Biochemist: A phenylalanine near the end of the target's sequence lies against the antibody's heavy chain. The target is an Imm8 family immunity protein from Rhizobium, and the binder is an Fv.

The target sequence: MKAKVTKIRPLNFSFDGYTPENVSHFYFPAEALIGPEDNDGAEIFSFEVSSPSWFAENQLDRPRFARHWIFMDCYDEIALKALIVETVETVESIEGECWEDIATKLSRFMFWEFEDYQPYNP

The starting heavy and light chains: VH: EVKLQESGPSLVKPSQTLSLTCSVTGDSVRNNLISWIRQFPGNRLEYMGFVSYTGATDYNPSLKSRISITRDTSKNQYYLDLNSVTTEDTAVYYCANLNDGYWGQGTTVTVSS VL: DIELTQSPATLSVTPGNSVSISCRASQSLDSEDGYIQLFWYQQKSHESPRLLIKYNSERASGIPSRFSGSGSGTDFTLSINSVETEDLAVYFCQQSTGSPPTFGGGTKLEIK

Computed backbone of the complex, before any changes:
């Protein structure tokens, strides 16, 4: 099973022409639409992007995990997108797995919209 | 279907803190961003800020000194605190997921002596 | 802040005719991937805003095909083809290209 990234987008702005006011101190939430390569469906994988300096100032009032977080010393859109694609390629290297197996592996890095989903009495 | 519902007092005195709750029901919203938006008399809409599923926040710079947006994941609730209100803070307050287009019904808050 | 200016402030239209609502941004909202962070909302009296168009040209789920969005750069248009009486509302554009997100001042559509 191979997976593909169909879209990566920030939630509060456009990548095009974007440069943070401070390229070394920034934050934004984002999502990637990822699904099976042989089908048009995609599912949402959410993550946070920030500089370490922003995270230290805004999130470290106590010890915490930085789950689903991408850190960059300086903002670089190309590097961000490359990391997402590389992560998907790394996970899909194991043949014989179904989409849910791939998505579960991706949830190690990004918040999968169906992570731990259990339907109640249908 | 996700549903959002704002609640809180409809009348707040000047200089007090306005505190509102957004309750989210329906399907799980584990990856949802909840924004607060207010609508003044005369229809003008103002984005106030958001909170992410990890609790990270971003605020409109015009409000940054007075605003706090938080969440309680165990209750699926999101909170807005606006300090030191004046009559100019009289508005209808909405919680929303702007990217997916889900808005609450709104709650009217009047700031008056 | 990116300012959004809507025009006209009020439109009157006979049902069956088509209208266009303009939204002009103080700076370009262009995107290389075609997903311009511009959104259109409909707000009927005593209701919350309803998302019509996302990313400039993509209809939100359940929105009739008579609604469409277009434009680029600083100039954007919501088109309503064959207006129906139920389309009586105020319409807003909203951008997320710059921070903070901002809204247009609204255009009131009245039905003759």
């Amino acid at each position: 099973m191979k997976a593909k990234v169909t879209k990566i987008r920030p939630l509060n702005f456009s990548f095009d022409g974007y440069t943070p006011e401070n390229v070394s101190h920034f934050y934004f939430p984002a999502e990637a639409l990822i699904g099976p390569e042989d089908n048009d469906g995609a599912e949402i994988f959410s993550f946070e992007v920030s500089s370490p300096s922003w995270f230290a100032e805004n999130q470290l009032d106590r010890p915490r995990f930085a789950r689903h977080w991408i850190f960059m010393d300086c903002y670089d859109e190309i590097a961000l997108k490359a990391l997402i694609v590389e992560t998907v390629e790394t996970v899909e290297s194991i043949e014989g797995e179904c989409w849910e197996d791939i998505a579960t592996k991706l949830s190690r890095f990004m918040f999968w919209e169906f992570e731990d989903y259990q339907p109640y009495n249908p | 279907e996700v549903k959002l519902q704002e609640s809180g007092p409809s009348l707040v005195k000047p200089s007090q803190t306005l505190s509102l709750t957004c309750s989210v029901t329906g399907d799980s919203v584990r990856n949802n961003l909840i924004s607060w938006i207010r609508q003044f008399p005369g229809n003008r809409l103002e984005y106030m800020g958001f909170v992410s599923y990890t609790g990270a926040t971003d605020y409109n710079p015009s409000l940054k000194s007075r605003i706090s947006i938080t969440r309680d994941t165990s209750k699926n609730q999101y909170y807005l605190d606006l300090n030191s209100v004046t009559t100019e803070d009289t508005a209808v307050y909405y919680c929303a997921n702007l990217n997916d287009g889900y808005w609450g019904q709104g709650t009217t808050v009047t700031v008056s002596s | 802040d990116i300012e959004l200016t809507q025009s006209p402030a009020t439109l009157s239209v006979t049902p069956g005719n088509s209208v266009s609502i303009s939204c002009r941004a103080s700076q370009s909202l262009d995107s290389e991937d075609g997903y311009i962070q511009l959104f259109w909302y409909q707000q009927k009296s005593h209701e919350s805003p309803r998302l019509l168009i996302k990313y400039n040209s993509e209809r939100a789920s359940g929105i009739p095909s008579r609604f469409s969005g277009s434009g680029s750069g600083t100039d954007f248009t919501l088109s309503i083809n064959s207006v129906e009486t139920e389309d009586l509302a105020v319409y807003f554009c909203q951008q997320s290209t710059g921070s903070p997100p901002t809204f247009g001042g609204g255009t009131k559509l009245e039905i003759k």

How do they meet?

Structural biologist: Every structure and binding outcome here comes from computation, with nothing measured experimentally. Numbering is sequential along each chain. I label antibody residues heavy or light, so unlabelled ones are the target's. Your phenylalanine is F111. The heavy chain covers it and a patch including L11, Y27, P29, S46 and E48, while the light chain lies along K7 to D16. Each step mutates the incumbent, the best design so far, and only an improvement is carried forward.

Biochemist: The first step pairs heavy Y53W with light T97Y. The CDR-H2 tyrosine rests on S46, H68 and F111 and hydrogen-bonds to the S46 backbone; the CDR-L3 threonine only grazes F13 and S14. Do these mutations undermine what the starting design does well?

Structural biologist: No, they are predicted to build on it greatly, giving a new incumbent. Heavy W53 spreads over L11, P29, S46, F47 and E48 and hydrogen-bonds to E48. Light Y97 lies along S14, D16 and G17, bonding to the backbone of S14 and D16. Both larger rings probably bury more surface while satisfying polar groups, though I cannot divide the credit.

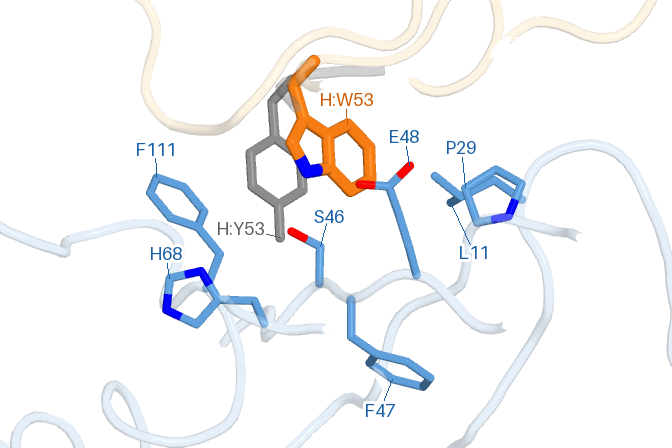
Heavy Y53W, with the old side chain gray, the new one orange, and target residues including L11, P29, E48 and F111 blue. These views use one predicted model apiece and draw its polar contacts as dashes; the text follows the consensus of the predictions, so the two can differ.

Biochemist: Next come heavy D27L in CDR-H1 and light P101I in CDR-L3. The originals just brush Y120 and N12, respectively. Should we consider this a downgrade?

Structural biologist: Yes, a predicted downgrade. Light I101 settles against N12, but heavy L27 finds no lasting partner, and heavy W53 loses its bond to E48. An exposed leucine earns little, and removing proline may loosen the loop.

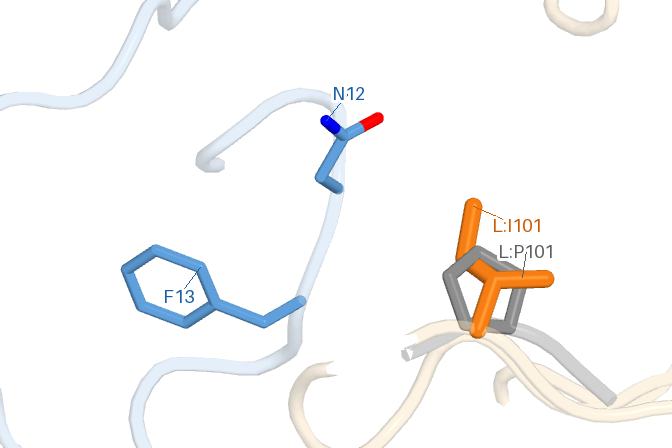
Light P101I beside target N12 and F13.

Biochemist: Take heavy N31Y with light D33Q. The CDR-H1 asparagine leans on F111, and the CDR-L1 aspartate forms a salt bridge with K7. What would you expect for binding strength?

Structural biologist: They probably weaken it. Heavy Y31 touches S46 and F111, while light Q33 keeps a neutral hydrogen bond to K7. The ring may be too bulky there, or the lost charge may matter; this pair cannot tell us which.

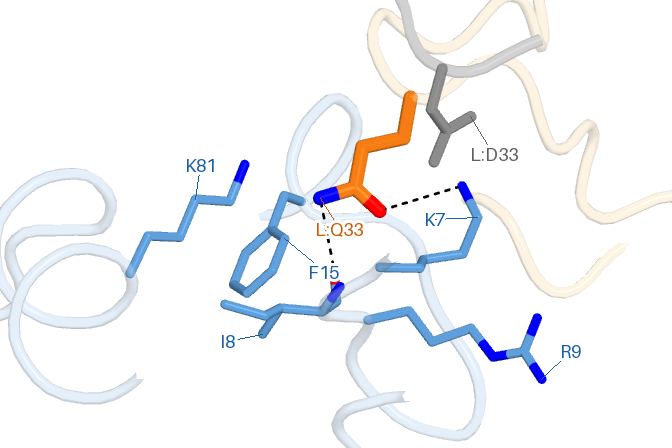
Light D33Q near target K7 and R9.

Biochemist: Now heavy D100R and light G98K, both in CDR3 loops. The aspartate has no consistent contact, and the glycine skims N12, F13 and G17. Does the variant hold on as well?

Structural biologist: Yes, and better in the model, so it becomes the incumbent. Light K98 lies against G17, heavy R100 just reaches I44 and E113, and CDR-H1 gains contacts with Y117, F111 and S46. Neither new residue forms a salt bridge, so I suspect a general benefit from positive charge facing an acidic target.

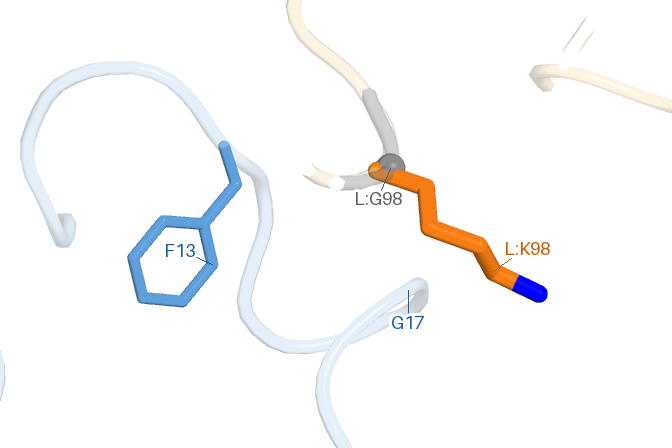
Light G98K beside target F13 and G17.

Biochemist: Heavy W53 now covers its patch plus F111, while heavy T54 bonds to E48 and touches W69. What do heavy W53I and T54S do to affinity?

Structural biologist: They lower the predicted affinity. Heavy S54 retains both partners and adds a backbone bond to R64, but heavy I53 reaches only F111. The likelier cause is that isoleucine has neither the indole's breadth nor its hydrogen-bond donor.

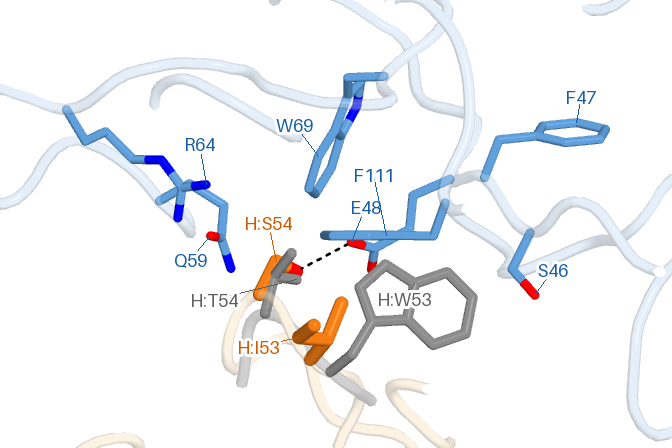
Heavy W53I and T54S among target S46, E48, R64, W69 and F111.

Biochemist: Heavy W53I also comes paired with heavy N99Q. That CDR-H3 asparagine contacts L11 and hydrogen-bonds to N12. Could this combination weaken the interaction?

Structural biologist: Yes, it likely weakens it severely. Heavy I53 again touches only F111, heavy Q99 keeps L11 but drops the N12 bond, and heavy N31 leaves F111. Losing the tryptophan's coverage is the shared suspect, perhaps compounded here by those other losses.

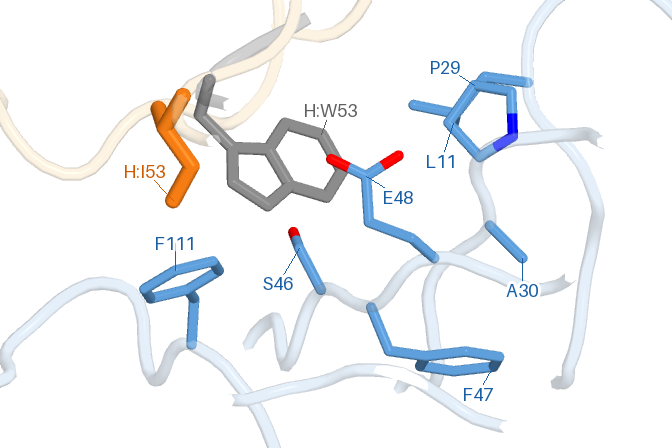
Heavy W53I facing target L11, P29, F47, E48 and F111.

Biochemist: Heavy L98 in CDR-H3 hardly meets N12, and light S31 in CDR-L1 hardly meets S14 and D16. Do heavy L98F and light S31G undermine the incumbent?

Structural biologist: No, the variant is predicted to keep pace, so the incumbent stays. Heavy F98 is just as marginal, and light G31 has no persistent contact. Neither side chain seems to bear much load.

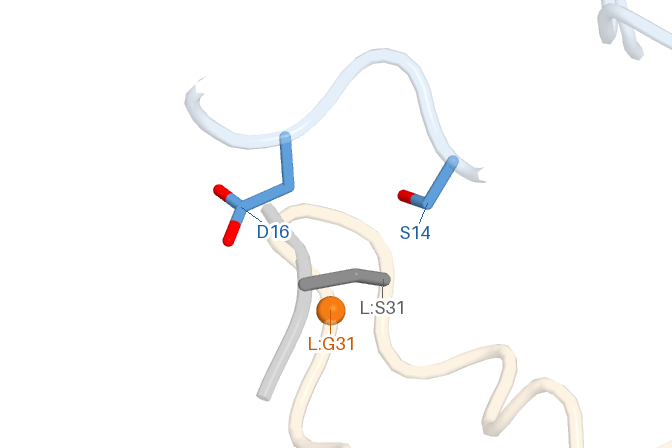
Light S31G near target S14 and D16.

Biochemist: Consider heavy V29H and T54P. The CDR-H1 valine rests on E113, and the threonine has its E48 bond and W69 contact. Is this a downgrade?

Structural biologist: Yes, a large one in the prediction. Heavy H29 bonds to the E113 backbone. Heavy P54 still touches E48 and W69 and gains a backbone bond to R64, but cannot donate a hydrogen bond to E48. Proline may also strain CDR-H2, and heavy N31 loses its F111 backbone bond, so either loop could be responsible.

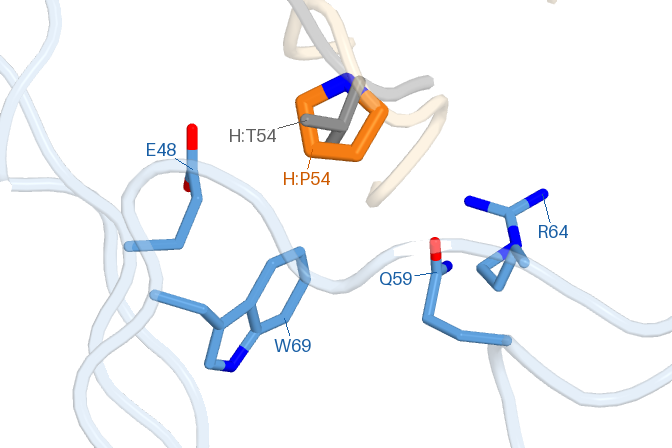
Heavy T54P among target E48, R64 and W69.

Biochemist: What would you expect from heavy F50L with heavy W53F? The CDR-H2 phenylalanine sits on Y27 and P29, beside the tryptophan's patch.

Structural biologist: Probably much weaker binding. Heavy L50 leaves both partners and only grazes N12. Heavy F53 keeps S46, F47 and F111 but gives up L11, P29 and E48. Shrinking both residues seems to uncover the hydrophobic surface around P29.

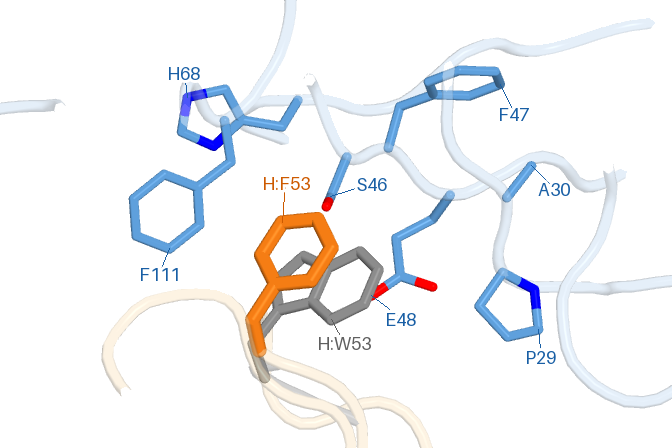
Heavy W53F near target P29, S46, F47, E48 and F111.

Biochemist: Then heavy N31V and S52Y. In the incumbent, the asparagine bonds to S46 and the F111 backbone and touches E113; the CDR-H2 serine bonds to E48. Does the variant hold on as well?

Structural biologist: No, its modelled grip is far poorer. Heavy V31 loses steady contact altogether. Heavy Y52 presses on L11, P29 and E48 without the hydrogen bond, while heavy L33 loses P29 and heavy F50 loses Y27. I infer that valine cannot replace the polar contacts and that the ring crowds its neighbours.

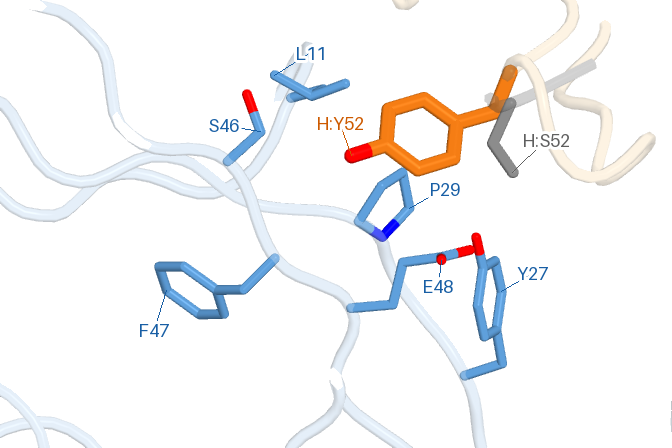
Heavy S52Y facing target L11, Y27, P29 and E48.

Biochemist: What do heavy T54F and light Q37L do to affinity? The threonine engages E48 and W69, whereas the CDR-L1 glutamine now only brushes F13 and S14.

Structural biologist: They lower it, by prediction. Heavy F54 lies on R67 and W69, abandoning E48, and light L37 touches S14. The added nonpolar contact apparently fails to repay the lost hydroxyl, which fits the proline result, though neither mutation stands alone.

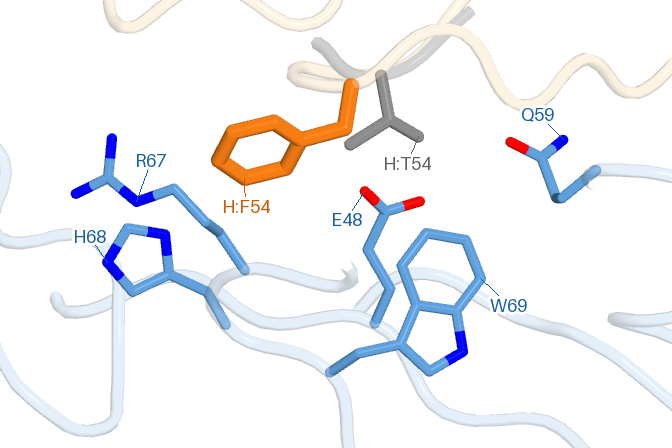
Heavy T54F near target E48, R67 and W69.

Biochemist: Heavy A56 in CDR-H2 touches Y27, and light Y97 runs along S14, D16 and G17. Could heavy A56V with light Y97S weaken the interaction?

Structural biologist: Yes, it likely does. Heavy V56 keeps Y27 and adds W54, but light S97 retains only the backbone bond to S14. Losing the ring's cover over D16 and G17 is the more evident cost, although heavy N31 also lets go of S46.

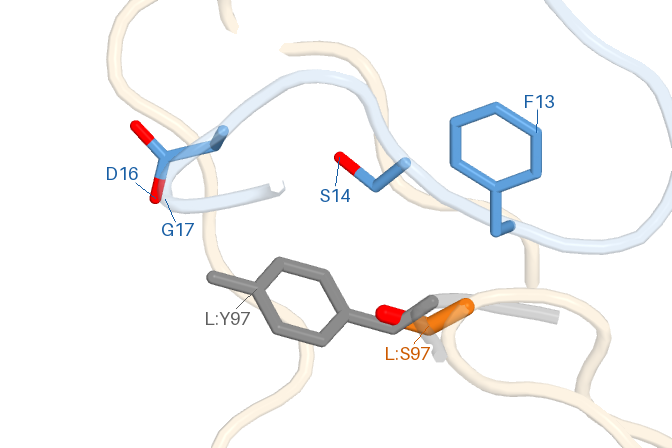
Light Y97S beside target S14, D16 and G17.

Biochemist: In CDR-L1, light E32 bonds to D16 through its backbone, bringing like charges close, and light Y35 rests on K7. Do light E32A and Y35L undermine anything?

Structural biologist: No, predicted binding keeps pace, without displacing the incumbent. Light A32 keeps the backbone bond without the repulsion, and light L35 still meets K7. Light D33 loses its salt bridge, so either the effects cancel or this edge contributes little.

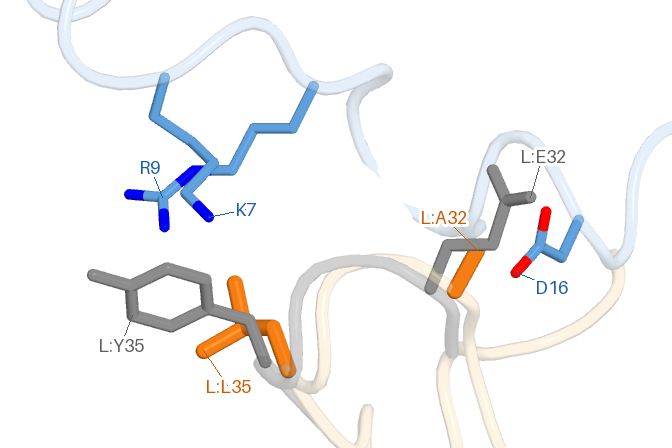
Light E32A and Y35L near target K7, R9 and D16.

Biochemist: In CDR-L3, light S96 touches N12 and pairs its backbone with those of F13 and S14, while light S99 skims F13. Is light S96N with S99V a downgrade?

Structural biologist: No, essentially a lateral move in the model, and it is not kept. Light N96 retains N12 and the S14 bond but loses the F13 bond, while light V99 leans on F13. The small loss and gain may offset each other.

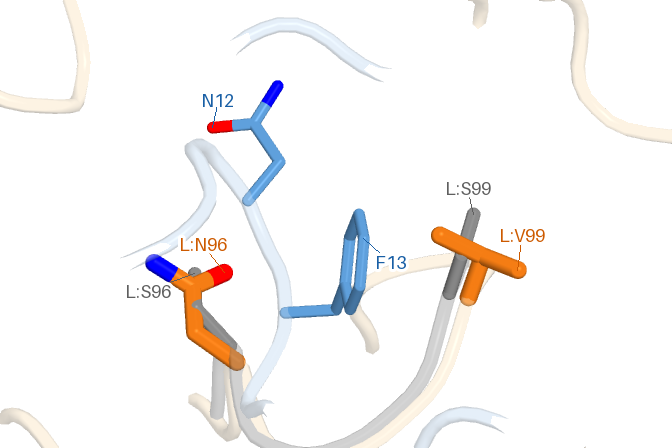
Light S96N and S99V beside target N12 and F13.

Biochemist: What would you expect from heavy N31S with heavy N99Q? The first asparagine engages S46, F111 and E113, the second L11 and N12.

Structural biologist: Probably no real change, so the incumbent stands. Heavy S31 preserves the S46 bond and the F111 contact, suggesting that a small polar residue suffices where the tyrosine and valine variants fell short. Heavy Q99 keeps L11 but loses the N12 bond, which heavy Y47 now supplies. Its tolerance here points further toward heavy W53I as the main trouble in their earlier pairing.

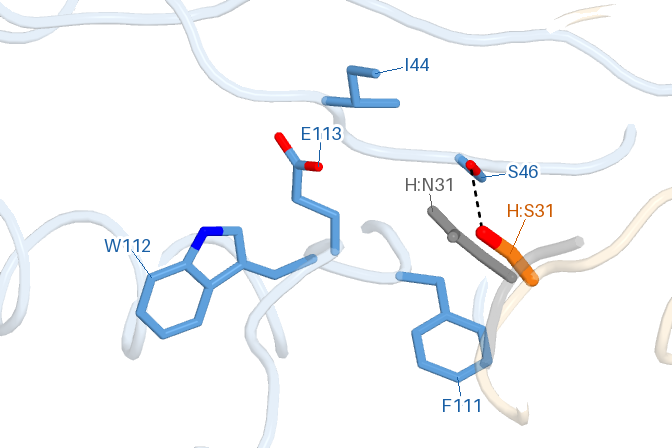
Heavy N31S among target S46, F111 and E113.

Biochemist: In CDR-H2, heavy G55 grazes Q59, and heavy A56 touches Y27. With heavy G55L and A56Y, does the antibody hold on as well?

Structural biologist: No, it is predicted to hold on far less well. The model cannot place the antibody reliably, so no contacts explain the result. Perhaps this turn needs glycine's flexibility or lacks room for two large side chains.

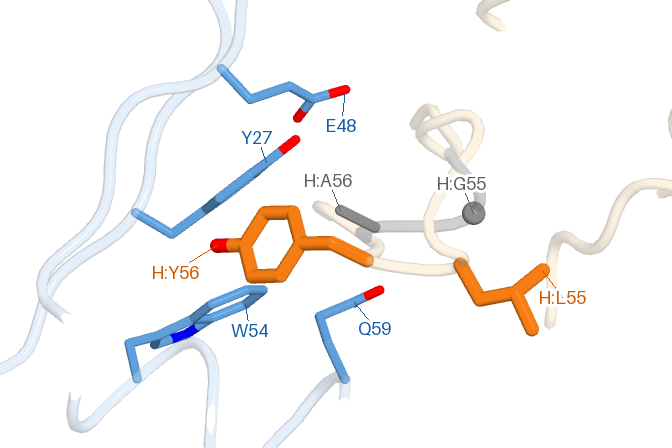
Heavy G55L and A56Y with target Y27, E48, W54 and Q59.

Biochemist: Which design is best overall?

Structural biologist: The one carrying heavy Y53W and D100R with light T97Y and G98K. Its interface is confidently modelled, and its predicted binding is far better than the starting design's.

Its sequences: VH: EVKLQESGPSLVKPSQTLSLTCSVTGDSVRNNLISWIRQFPGNRLEYMGFVSWTGATDYNPSLKSRISITRDTSKNQYYLDLNSVTTEDTAVYYCANLNRGYWGQGTTVTVSS VL: DIELTQSPATLSVTPGNSVSISCRASQSLDSEDGYIQLFWYQQKSHESPRLLIKYNSERASGIPSRFSGSGSGTDFTLSINSVETEDLAVYFCQQSYKSPPTFGGGTKLEIK

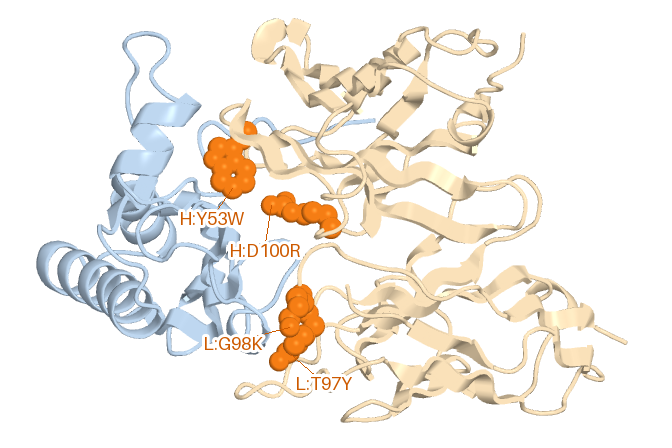
The whole final complex, with the target pale blue, the binder pale orange and the side chains that differ from the start as orange spheres.

Biochemist: So what does this target want from a binder?

Structural biologist: Remembering that the mutations all come in pairs, the predictions favor two aromatic anchors: tryptophan at heavy 53, spanning L11, P29, F47 and F111 while bonding to E48, and tyrosine at light 97, along S14 to G17. They favor phenylalanine at heavy 50 over Y27 and P29, small hydroxyl residues at heavy 52 and 54 for E48, and asparagine or serine at heavy 31 for S46. Positive charge at heavy 100 and light 98 appears helpful, and much of CDR-L1 appears tolerant. They argue against shrinking the aromatics, replacing those small polar residues with bulky or nonpolar ones, and enlarging heavy 55 and 56 together.